The target is the ribonuclease P protein component from Candidatus Cloacimonadota.

Target sequence: MIRWITSHREYVEFSKCRRSVKSKHFKALLLPDAQAPAVGITISKKVANAVGRNLLKRRMKAWLRASAAFLPNQLKMNIIARTGAADLNWQQLSDELEGLVKCIKQQEL

Starting antibody Fv, numbered sequentially along each chain: VH: EVQLVESGGGLVKPGGSLRLSCAASGFTFPSYGMSWVRQTPEKRLEWVATILTIGGRPYFPDSVQGRFTISRDNAKNSLYLQMNSLRAEDTAVYYCARGGGEDVAAMFGSWGQGTTVTVSS VL: DIVMTQTPLSLSVTPGQPASISCKSSQSRRNIFFFDYTNWYLQKPGQSPQLLIYLNSKRHSGVPDRFSGSGSGTDFTLKISRVEAEDVGVYYCLQIGVFTLTFGGGTKVEIK

Predicted starting complex, target first:
């Protein structure tokens, strides 16, 4: 159900993104997509070392798969981890990602 | 064959508590989100609770938030609903329902037979 | 809270004739990023509900092709091209939103 964004060209599309939602440790860039849900994950080296980034990405993907029925179905998003994101436990991570997705519902044109 | 069998319904006074169980078989239980859906005497369907696969995260409508708790035991293929501070409005047939699998949008493709909860003085 | 309004409340149909059931969401239309989609269920007399249509228009396994779903945004429709005796019961829509599930009030379909 989720289409994972993997190509560099598709990630570059977010460079001109006008719309975003934020939490303390994440930012989601939003673009329309009729073939959604589509999700990309961006974790810079400033957030964690390679082991920490891989673990965070795996946990984010697990949350997204479990929540897939409730994700936006007419947009694609790039979820960008911010400083401190790799230190969250599962409950804290889940609360923030849920909050991000709920904030998308509140977005106006 | 997917089977969901609810139990634990009965008569309870307002303010009381009741615990419902759902025994699941015929599928890989840990891989599915699970829900409770109730049907009122007026035949309205109402979503009551959902528990997701990873981390067991629960979701509830405002009408039962803070009064009901949903849990699962993946080793026993069992789903539970703990209902506290029951009200007359909670009188309904309670169904156990399975979330979507690979096609997550195919929600509630399987339902149990229901168990009846009556909240009355 | 989102309210899903189903119309009509009841429908009496001659066998072989078409039927149409509408489900409308009270949700604001200012946000073009709709997460919501609609599933349709049939509850035959004495039975638990069964899934007919999901993701607005996809037929569940084993559902006859006389059932079709359509719609987007806030307006959704279930159509039965030729009603048969086995189609009697109560039809419900379900809107699947952002961690929220809302059923419509139901439409009773009878054979006249």
């Amino acid at each position: 159900m989720i289409r994972w964004i993997t190509s560099h060209r598709e990630y570059v599309e977010f460079s001109k993104c006008r719309r975003s939602v934020k939490s303390k440790h994440f930012k989601a860039l939003l673009l329309p997509d009729a073939q959604a849900p589509a999700v990309g994950i961006t974790i810079s080296k400033k957030v964690a070392n390679a082991v920490g980034r891989n673990l965070l990405k795996r946990r984010m993907k697990a949350w997204l798969r479990a929540s897939a029925a409730f994700l936006p179905n007419q947009l694609k998003m790039n979820i960008i981890a911010r400083t401190g994101a790799a230190d969250l436990n599962w409950q804290q991570l889940s609360d923030e990602l849920e909050g991000l997705v709920k904030c998308i519902k509140q977005q106006e044109l | 064959e997917v089977q969901l069998v609810e139990s634990g319904g009965g008569l309870v006074k307002p303010g009381g508590s009741l615990r419902l169980s759902c025994a699941a078989s015929g599928f890989t239980f840990p891989s599915y989100g699970m829900s409770w859906v109730r049907q009122t005497p007026e035949k309205r369907l109402e979503w009551v609770a959902t528990i997701l696969t990873i981390g067991g995260r629960p979701y509830f409508p405002d009408s039962v938030q803070g009064r009901f708790t949903i849990s699962r035991d993946n080793a026993k293929n069992s789903l539970y609903l703990q209902m506290n501070s029951l009200r007359a409005e909670d009188t309904a047939v309670y169904y156990c329902a399975r979330g979507g699998g690979e096609d997550v949008a195919a929600m509630f493709g399987s339902w149990g037979q229901g168990t009846t909860v009556t909240v009355s003085s | 809270d989102i309210v899903m309004t189903q119309t009509p409340l009841s429908l009496s149909v001659t066998p072989g004739q078409p039927a149409s059931i509408s489900c409308k969401s009270s949700q604001s239309r200012r946000n073009i990023f709709f997460f919501d989609y609609t599933n349709w269920y049939l509850q035959k007399p004495g039975q638990s509900p069964q899934l007919l249509i999901y993701l607005n228009s996809k037929r569940h396994s084993g559902v006859p092709d006389r059932f079709s779903g359509s719609g987007s945004g806030t307006d959704f429709t279930l159509k039965i091209s030729r009603v048969e005796a086995e189609d009697v019961g109560v039809y419900y829509c379900l809107q699947i939103g952002v961690f929220t599930l809302t059923f419509g009030g139901g439409t009773k379909v009878e054979i006249k």

All structures and binding outcomes here are computational predictions, and none has been measured.

The first step makes the mutation VL Phe99→Tyr in CDR-L3, where the phenylalanine nestles among the target's Trp63, Ser67, Phe70, Glu98, Val101 and Lys102. Scoring the mutation suggests much poorer binding. No reliable pose emerges, perhaps because this largely nonpolar pocket cannot accommodate an added hydroxyl.

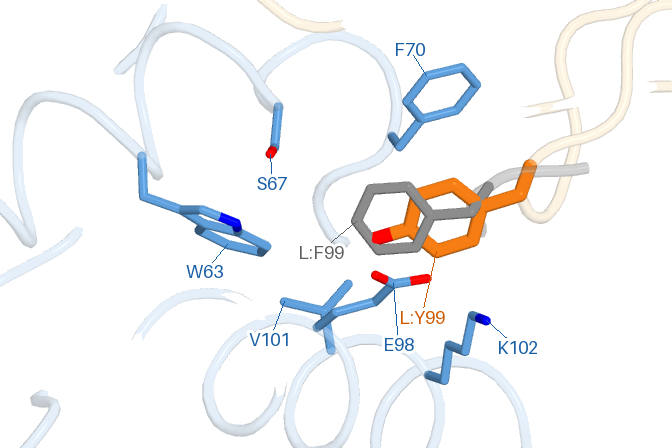
VL Phe99→Tyr beside target Trp63, Phe70 and Val101, with the old side chain gray, the new one orange and target residues blue. In every panel, a dashed line is a polar contact in that particular model; the text counts only contacts that most of the models share.

VH Leu52→Ser alters a CDR-H2 residue that grazes target Ala66, Ser67 and Phe70. Placed in the current lead, still the starting design, it shifts predicted binding unfavorably. Serine reaches only Ala66, and VH Tyr59 loses its hydrogen bond to target Glu98. The leucine may support neighboring contacts despite its light touch.

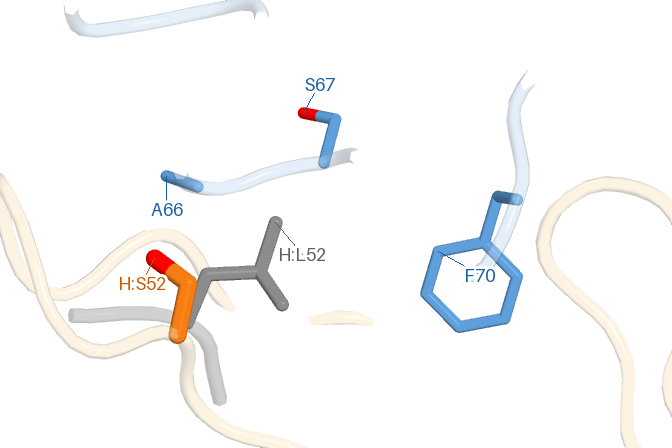
VH Leu52→Ser with target Ala66, Ser67 and Phe70.

VL Asn31→Arg replaces a CDR-L1 residue that hydrogen-bonds to the backbone of target Ile104, Lys105 and Gln107 and rests against Gln107. The change is about neutral for predicted binding and is not kept. Arginine retains only the Lys105 bond, though a new contact between VL Ile32 and target Glu108 may compensate.

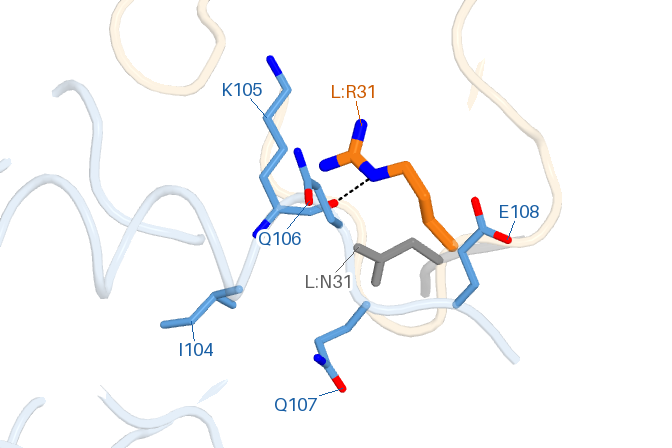
VL Asn31→Arg with target Ile104 through Glu108.

Next door, VL Ile32→Leu changes a side chain lying against target Leu109. The calculation suggests better binding, and this becomes the current lead. Leucine has no lasting target contact, and VL Arg30 and Asn31 lose some of theirs. However, VL Phe34 meets target Pro72, and VH Gly101 gains backbone hydrogen bonds with target Ala68 and Ala69. The benefit is probably indirect, arising from how the loops settle.

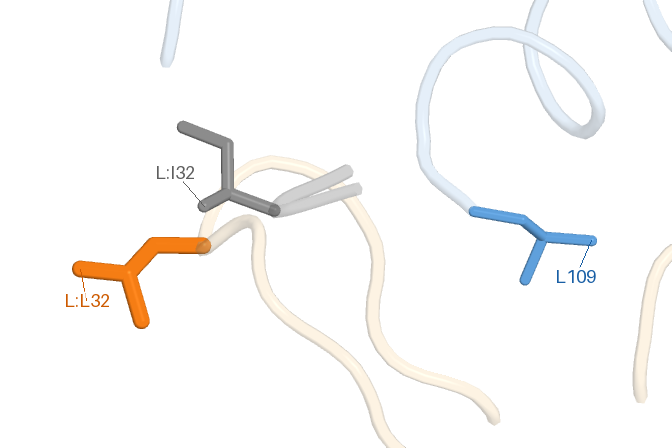
VL Ile32→Leu with target Leu109.

The next step combines VH Leu52→His, VH Gly100→Trp and VL Gly97→Tyr. The leucine skims target Ala66, Ser67 and Phe70, both glycines brush Phe70, and VL Gly97 also brushes Ala69. In the current lead, the trio shifts predicted binding sharply for the worse. Histidine meets target Ala66, tryptophan Ala69 and tyrosine Lys105, but the bonds from VH Tyr59 to Glu98 and VH Gly101 to Ala68 disappear. The added bulk may disturb a close fit.

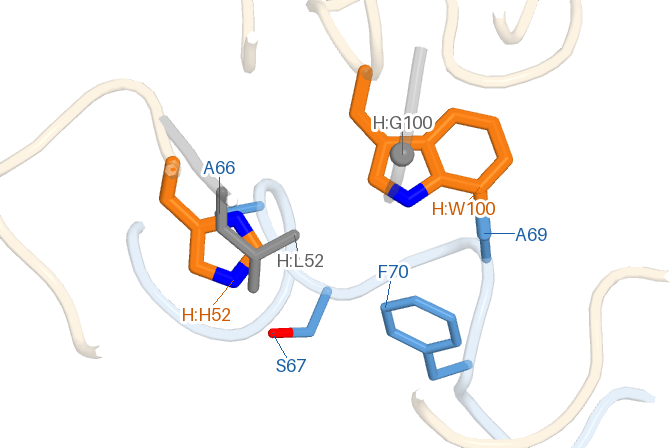
VH Leu52→His and VH Gly100→Trp with target Ala66, Ser67, Ala69 and Phe70.

VH Leu52→Arg, VL Phe34→Ser and VL Phe99→Asp come together. The leucine lies lightly near target Ala66, Phe34 touches target Pro72 and Glu108, and Phe99 fills the Trp63 pocket. The change is predicted to hurt binding badly, and no dependable pose is found. Burying aspartate near target Glu98 is plausibly costly, although its effect is not isolated.

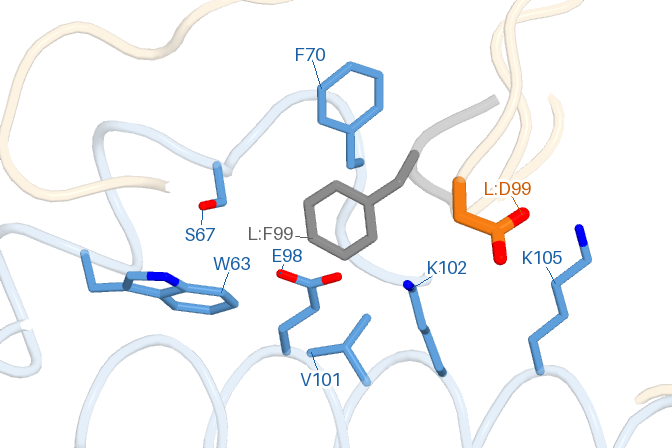
VL Phe99→Asp, laid onto the earlier design's pose, with target Trp63, Phe70, Glu98 and Val101.

VL Phe34→Ser returns with VH Gly101→Ile and VL Gly97→Leu. Originally Phe34 contacts target Pro72 and Glu108, Gly101 bonds to Ala68 and Ala69, and Gly97 skims Ala69 and Phe70. Scoring suggests far poorer binding. Serine hydrogen-bonds with target Asn73, Gln74 and Glu108, and leucine reaches Lys105, but isoleucine loses the glycine's bonds. A branched side chain may disfavor the backbone shape those bonds need.

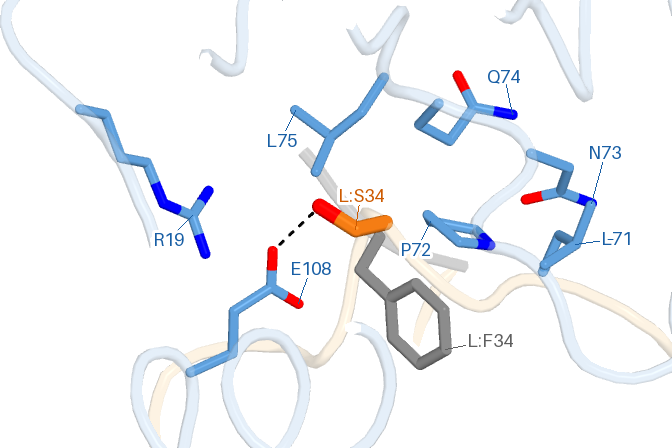
VL Phe34→Ser with target Pro72, Asn73, Gln74, Leu75 and Glu108.

Another step joins VH Gly100→His, VH Gly101→Tyr and VL Phe35→Trp. Gly100 grazes target Phe70, Gly101 holds Ala68 and Ala69, and Phe35 bonds through its backbone to Asn73 while touching Gln74. Together they shift predicted binding unfavorably. Tryptophan preserves the old contacts and histidine meets target Ala69, but tyrosine merely brushes Arg65. The lost backbone bonds are again a possible cause.

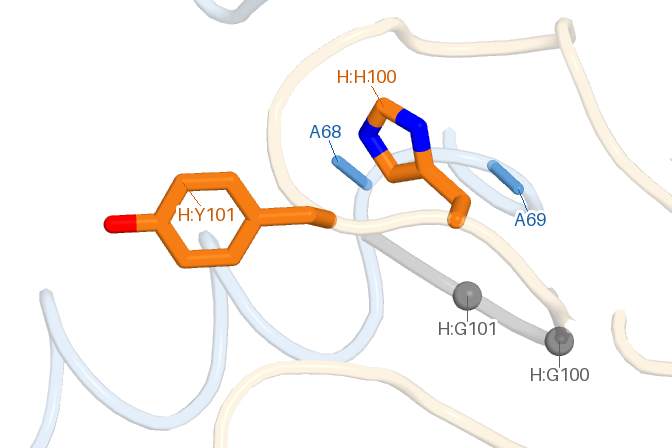
VH Gly101→Tyr and VH Gly100→His near target Ala68 and Ala69, with the old binder laid onto the new pose.

VH Leu52→Tyr accompanies VL Phe33→Leu and VL Phe35→Tyr. Leu52 lightly touches target Ala66, Ser67 and Phe70, Phe33 lies against Arg19, Pro32 and Leu75, and Phe35 engages Asn73 and Gln74. The change is expected to hurt binding greatly. VH Tyr52 bonds to target Ser67, VL Leu33 bonds to Asn73 and Gln74, and VL Tyr35 keeps the old contacts. Yet VH Ile54 leaves target Ala66 and VH Gly101 loses both bonds, so gains in one place may displace more useful contacts elsewhere.

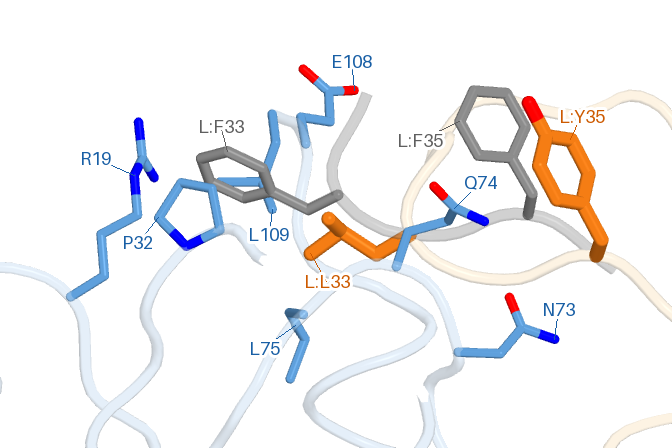
VL Phe33→Leu and VL Phe35→Tyr with target Arg19, Pro32, Asn73, Gln74 and Leu75.

VH Tyr59→Asn replaces a residue that both leans on and hydrogen-bonds to target Glu98. Scoring suggests much weaker binding. Asparagine hardly reaches Glu98, the pose moves, and VH Ile54 loses target Ala62, Ala66 and Trp90. Tyrosine's length and ring probably help position CDR-H2.

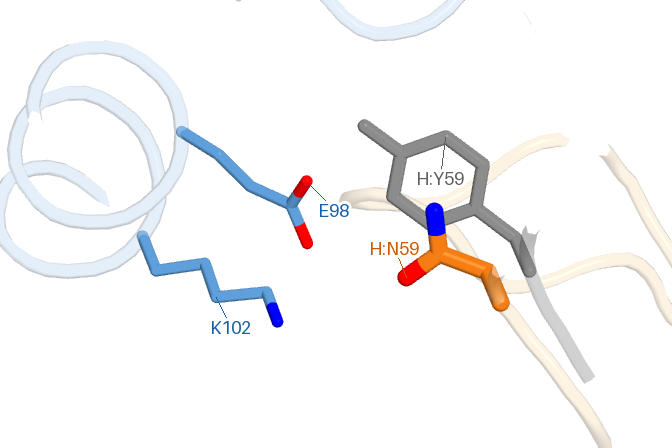
VH Tyr59→Asn with target Glu98 and Lys102.

VH Glu102→Asp shortens a CDR-H3 residue in faint contact with target Arg65, Ala66 and Ala68. Placed in the current lead, it shifts computed binding unfavorably. Aspartate only grazes target Met1, and the adjacent VH Gly101 bonds vanish. Since the charge is unchanged, loop geometry is the likelier explanation.

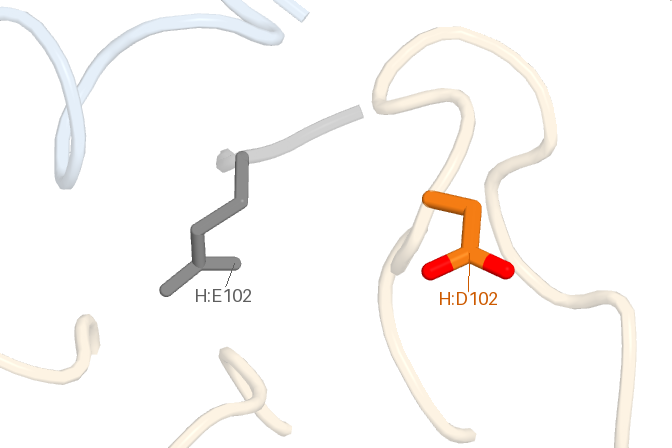
VH Glu102→Asp, with the old binder laid onto the new pose and no target residue close enough to draw.

VH Arg57→Asn, VH Tyr59→Asn and VL Phe99→Ile are tried together. Arg57 touches target Ser94 and forms salt bridges with Asp95 and Glu98, Tyr59 also holds Glu98, and Phe99 occupies the Trp63 pocket. The change severely hurts predicted binding and yields no trustworthy pose. The Tyr59 mutation was already damaging alone, so the cost of losing the salt bridges remains unknown.

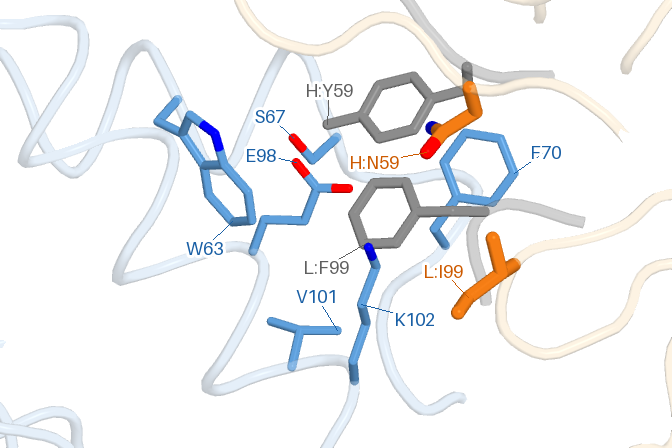
VL Phe99→Ile and VH Tyr59→Asn with target Trp63, Phe70, Glu98 and Lys102.

Next come VL Phe33→Ser, VL Tyr37→Met and VL Ile96→Met. Phe33 contacts target Arg19, Pro32 and Leu75, Tyr37 contacts Asn73, and Ile96 contacts Ala69 and Phe70. Scoring suggests substantially poorer binding. Met37 keeps target Asn73, but Ser33 only skims Gln74 and Glu108, Met96 only skims Ala69, and the VH Gly101 bonds are lost. Thinner hydrophobic packing may contribute.

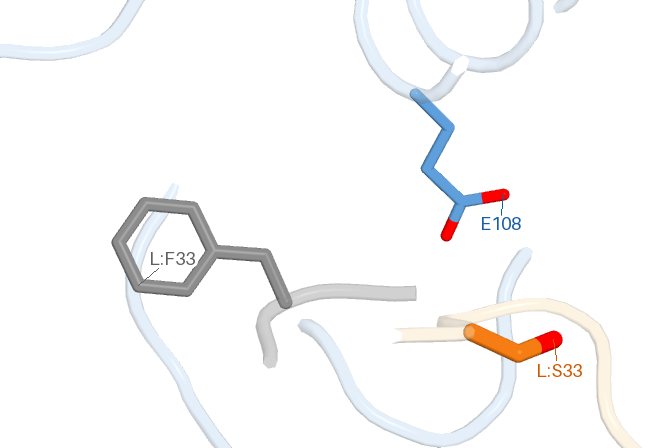
VL Phe33→Ser near target Glu108, with the old binder laid onto the new pose.

VH Thr53→Leu changes a residue just within reach of target Ala66. In the current lead, it shifts predicted binding strongly downward. Leucine presses on Ala66, while VH Gly101 loses its bonds and VL Phe34 leaves target Pro72. The larger side chain may nudge the antibody out of alignment with this helix.

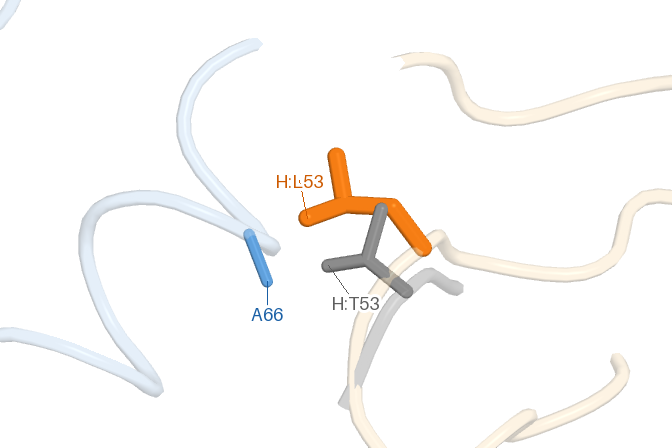
VH Thr53→Leu with target Ala66.

VL Phe99→Leu revisits the ring seated among target Trp63, Phe70 and Val101. The change is predicted to hurt binding heavily, with no convincing pose. As both leucine and tyrosine fare poorly alone, the pocket seems to require phenylalanine's shape as well as its nonpolar character.

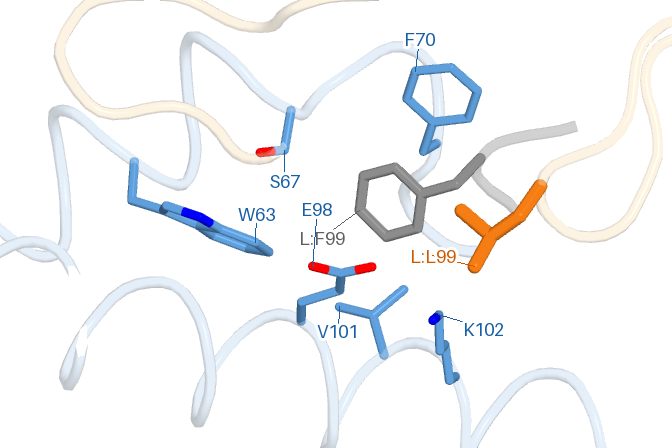
VL Phe99→Leu with target Trp63, Ser67, Phe70 and Val101.

VL Leu32→Ile, VL Phe35→Tyr and VL Phe99→Tyr form another step. Leu32 has no persistent contact, Phe35 engages target Asn73 and Gln74, and Phe99 sits in its pocket. Scoring suggests far weaker binding, and the pose is unresolved. The Phe99 mutation could account for this, given its earlier effect alone.

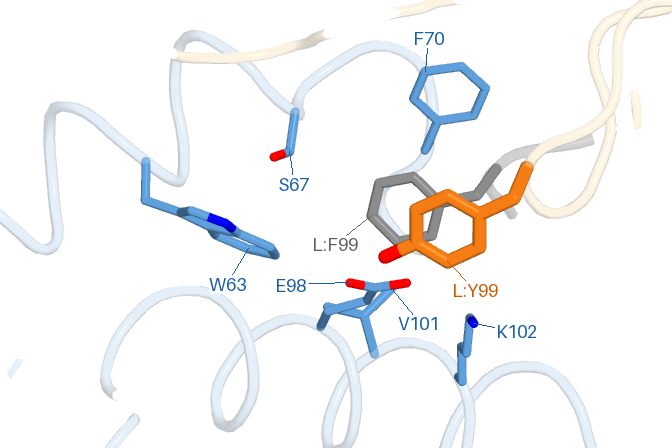
VL Phe99→Tyr with target Trp63, Phe70, Glu98 and Val101.

VH Gly55→Pro is combined with VL Asn31→Tyr and VL Tyr37→Lys. In the current lead, Gly55 grazes target Trp90, Asn31 touches Glu108, and Tyr37 touches Asn73. The mutations shift predicted binding favorably, and all are kept. Proline rests on target Trp90 and hydrogen-bonds to it through its backbone. Tyrosine lies against Gln106 and Glu108 and bonds to the latter, while lysine bonds to the backbone of Ala69 and Leu71. Proline may stiffen CDR-H2, and lysine's amine suits carbonyls exposed at a helix end, but no mutation can be credited individually.

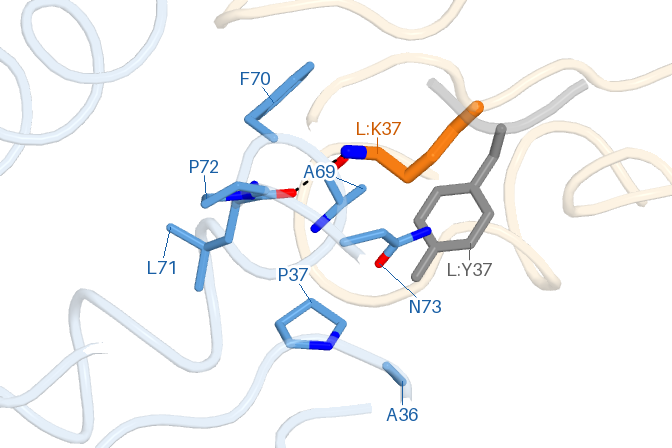
VL Tyr37→Lys with target Ala69, Phe70, Leu71, Pro72 and Asn73.

This is the best design overall, carrying VH Gly55→Pro and VL Asn31→Tyr, Ile32→Leu and Tyr37→Lys. Its modelled interface is confident, and it is predicted to bind far better than the start.

Final sequence: VH: EVQLVESGGGLVKPGGSLRLSCAASGFTFPSYGMSWVRQTPEKRLEWVATILTIPGRPYFPDSVQGRFTISRDNAKNSLYLQMNSLRAEDTAVYYCARGGGEDVAAMFGSWGQGTTVTVSS VL: DIVMTQTPLSLSVTPGQPASISCKSSQSRRYLFFFDKTNWYLQKPGQSPQLLIYLNSKRHSGVPDRFSGSGSGTDFTLKISRVEAEDVGVYYCLQIGVFTLTFGGGTKVEIK

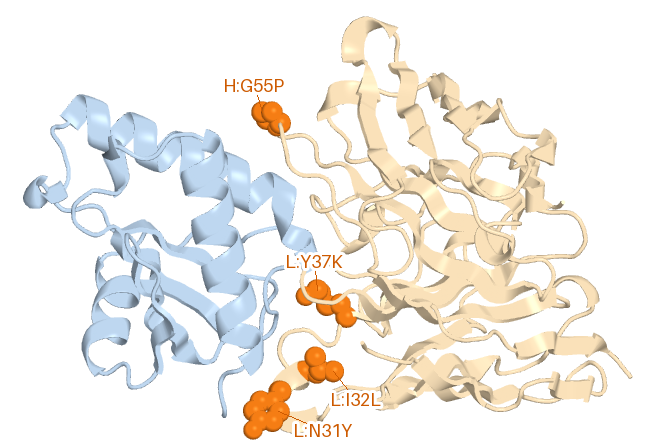
The final complex, with the target pale blue, the binder pale orange and side chains that differ from the start as orange spheres.

Above all, the predictions favor phenylalanine at VL 99, in the pocket around target Trp63, Phe70 and Val101, and tyrosine at VH 59, holding target Glu98 alongside the positive charge of VH Arg57. They favor glycine at VH 101 and glutamate at VH 102, whose backbones pair with target Ala66, Ala68 and Ala69. Nonpolar side chains complete the modelled core: VH Ile54 and Pro55 on target Trp90, VL Ile96 and Leu101 on Phe70, VL Val98 on Val101, and VL Phe34 and Phe35 around Pro72. Leucine is favored over isoleucine at VL 32, and hydrogen-bonding tyrosine and lysine at VL 31 and 37 are supported only jointly with VH Pro55.

The predictions argue against replacing VL Phe99, shortening VH Tyr59 or Glu102, shrinking VH Leu52, or putting leucine at VH 53. Bulky residues at VH 52, 100 and 101 or VL 97 also look unpromising, though they were tried only in combinations. New contacts appear to offer little when they cost the existing backbone pairing along the target's helix.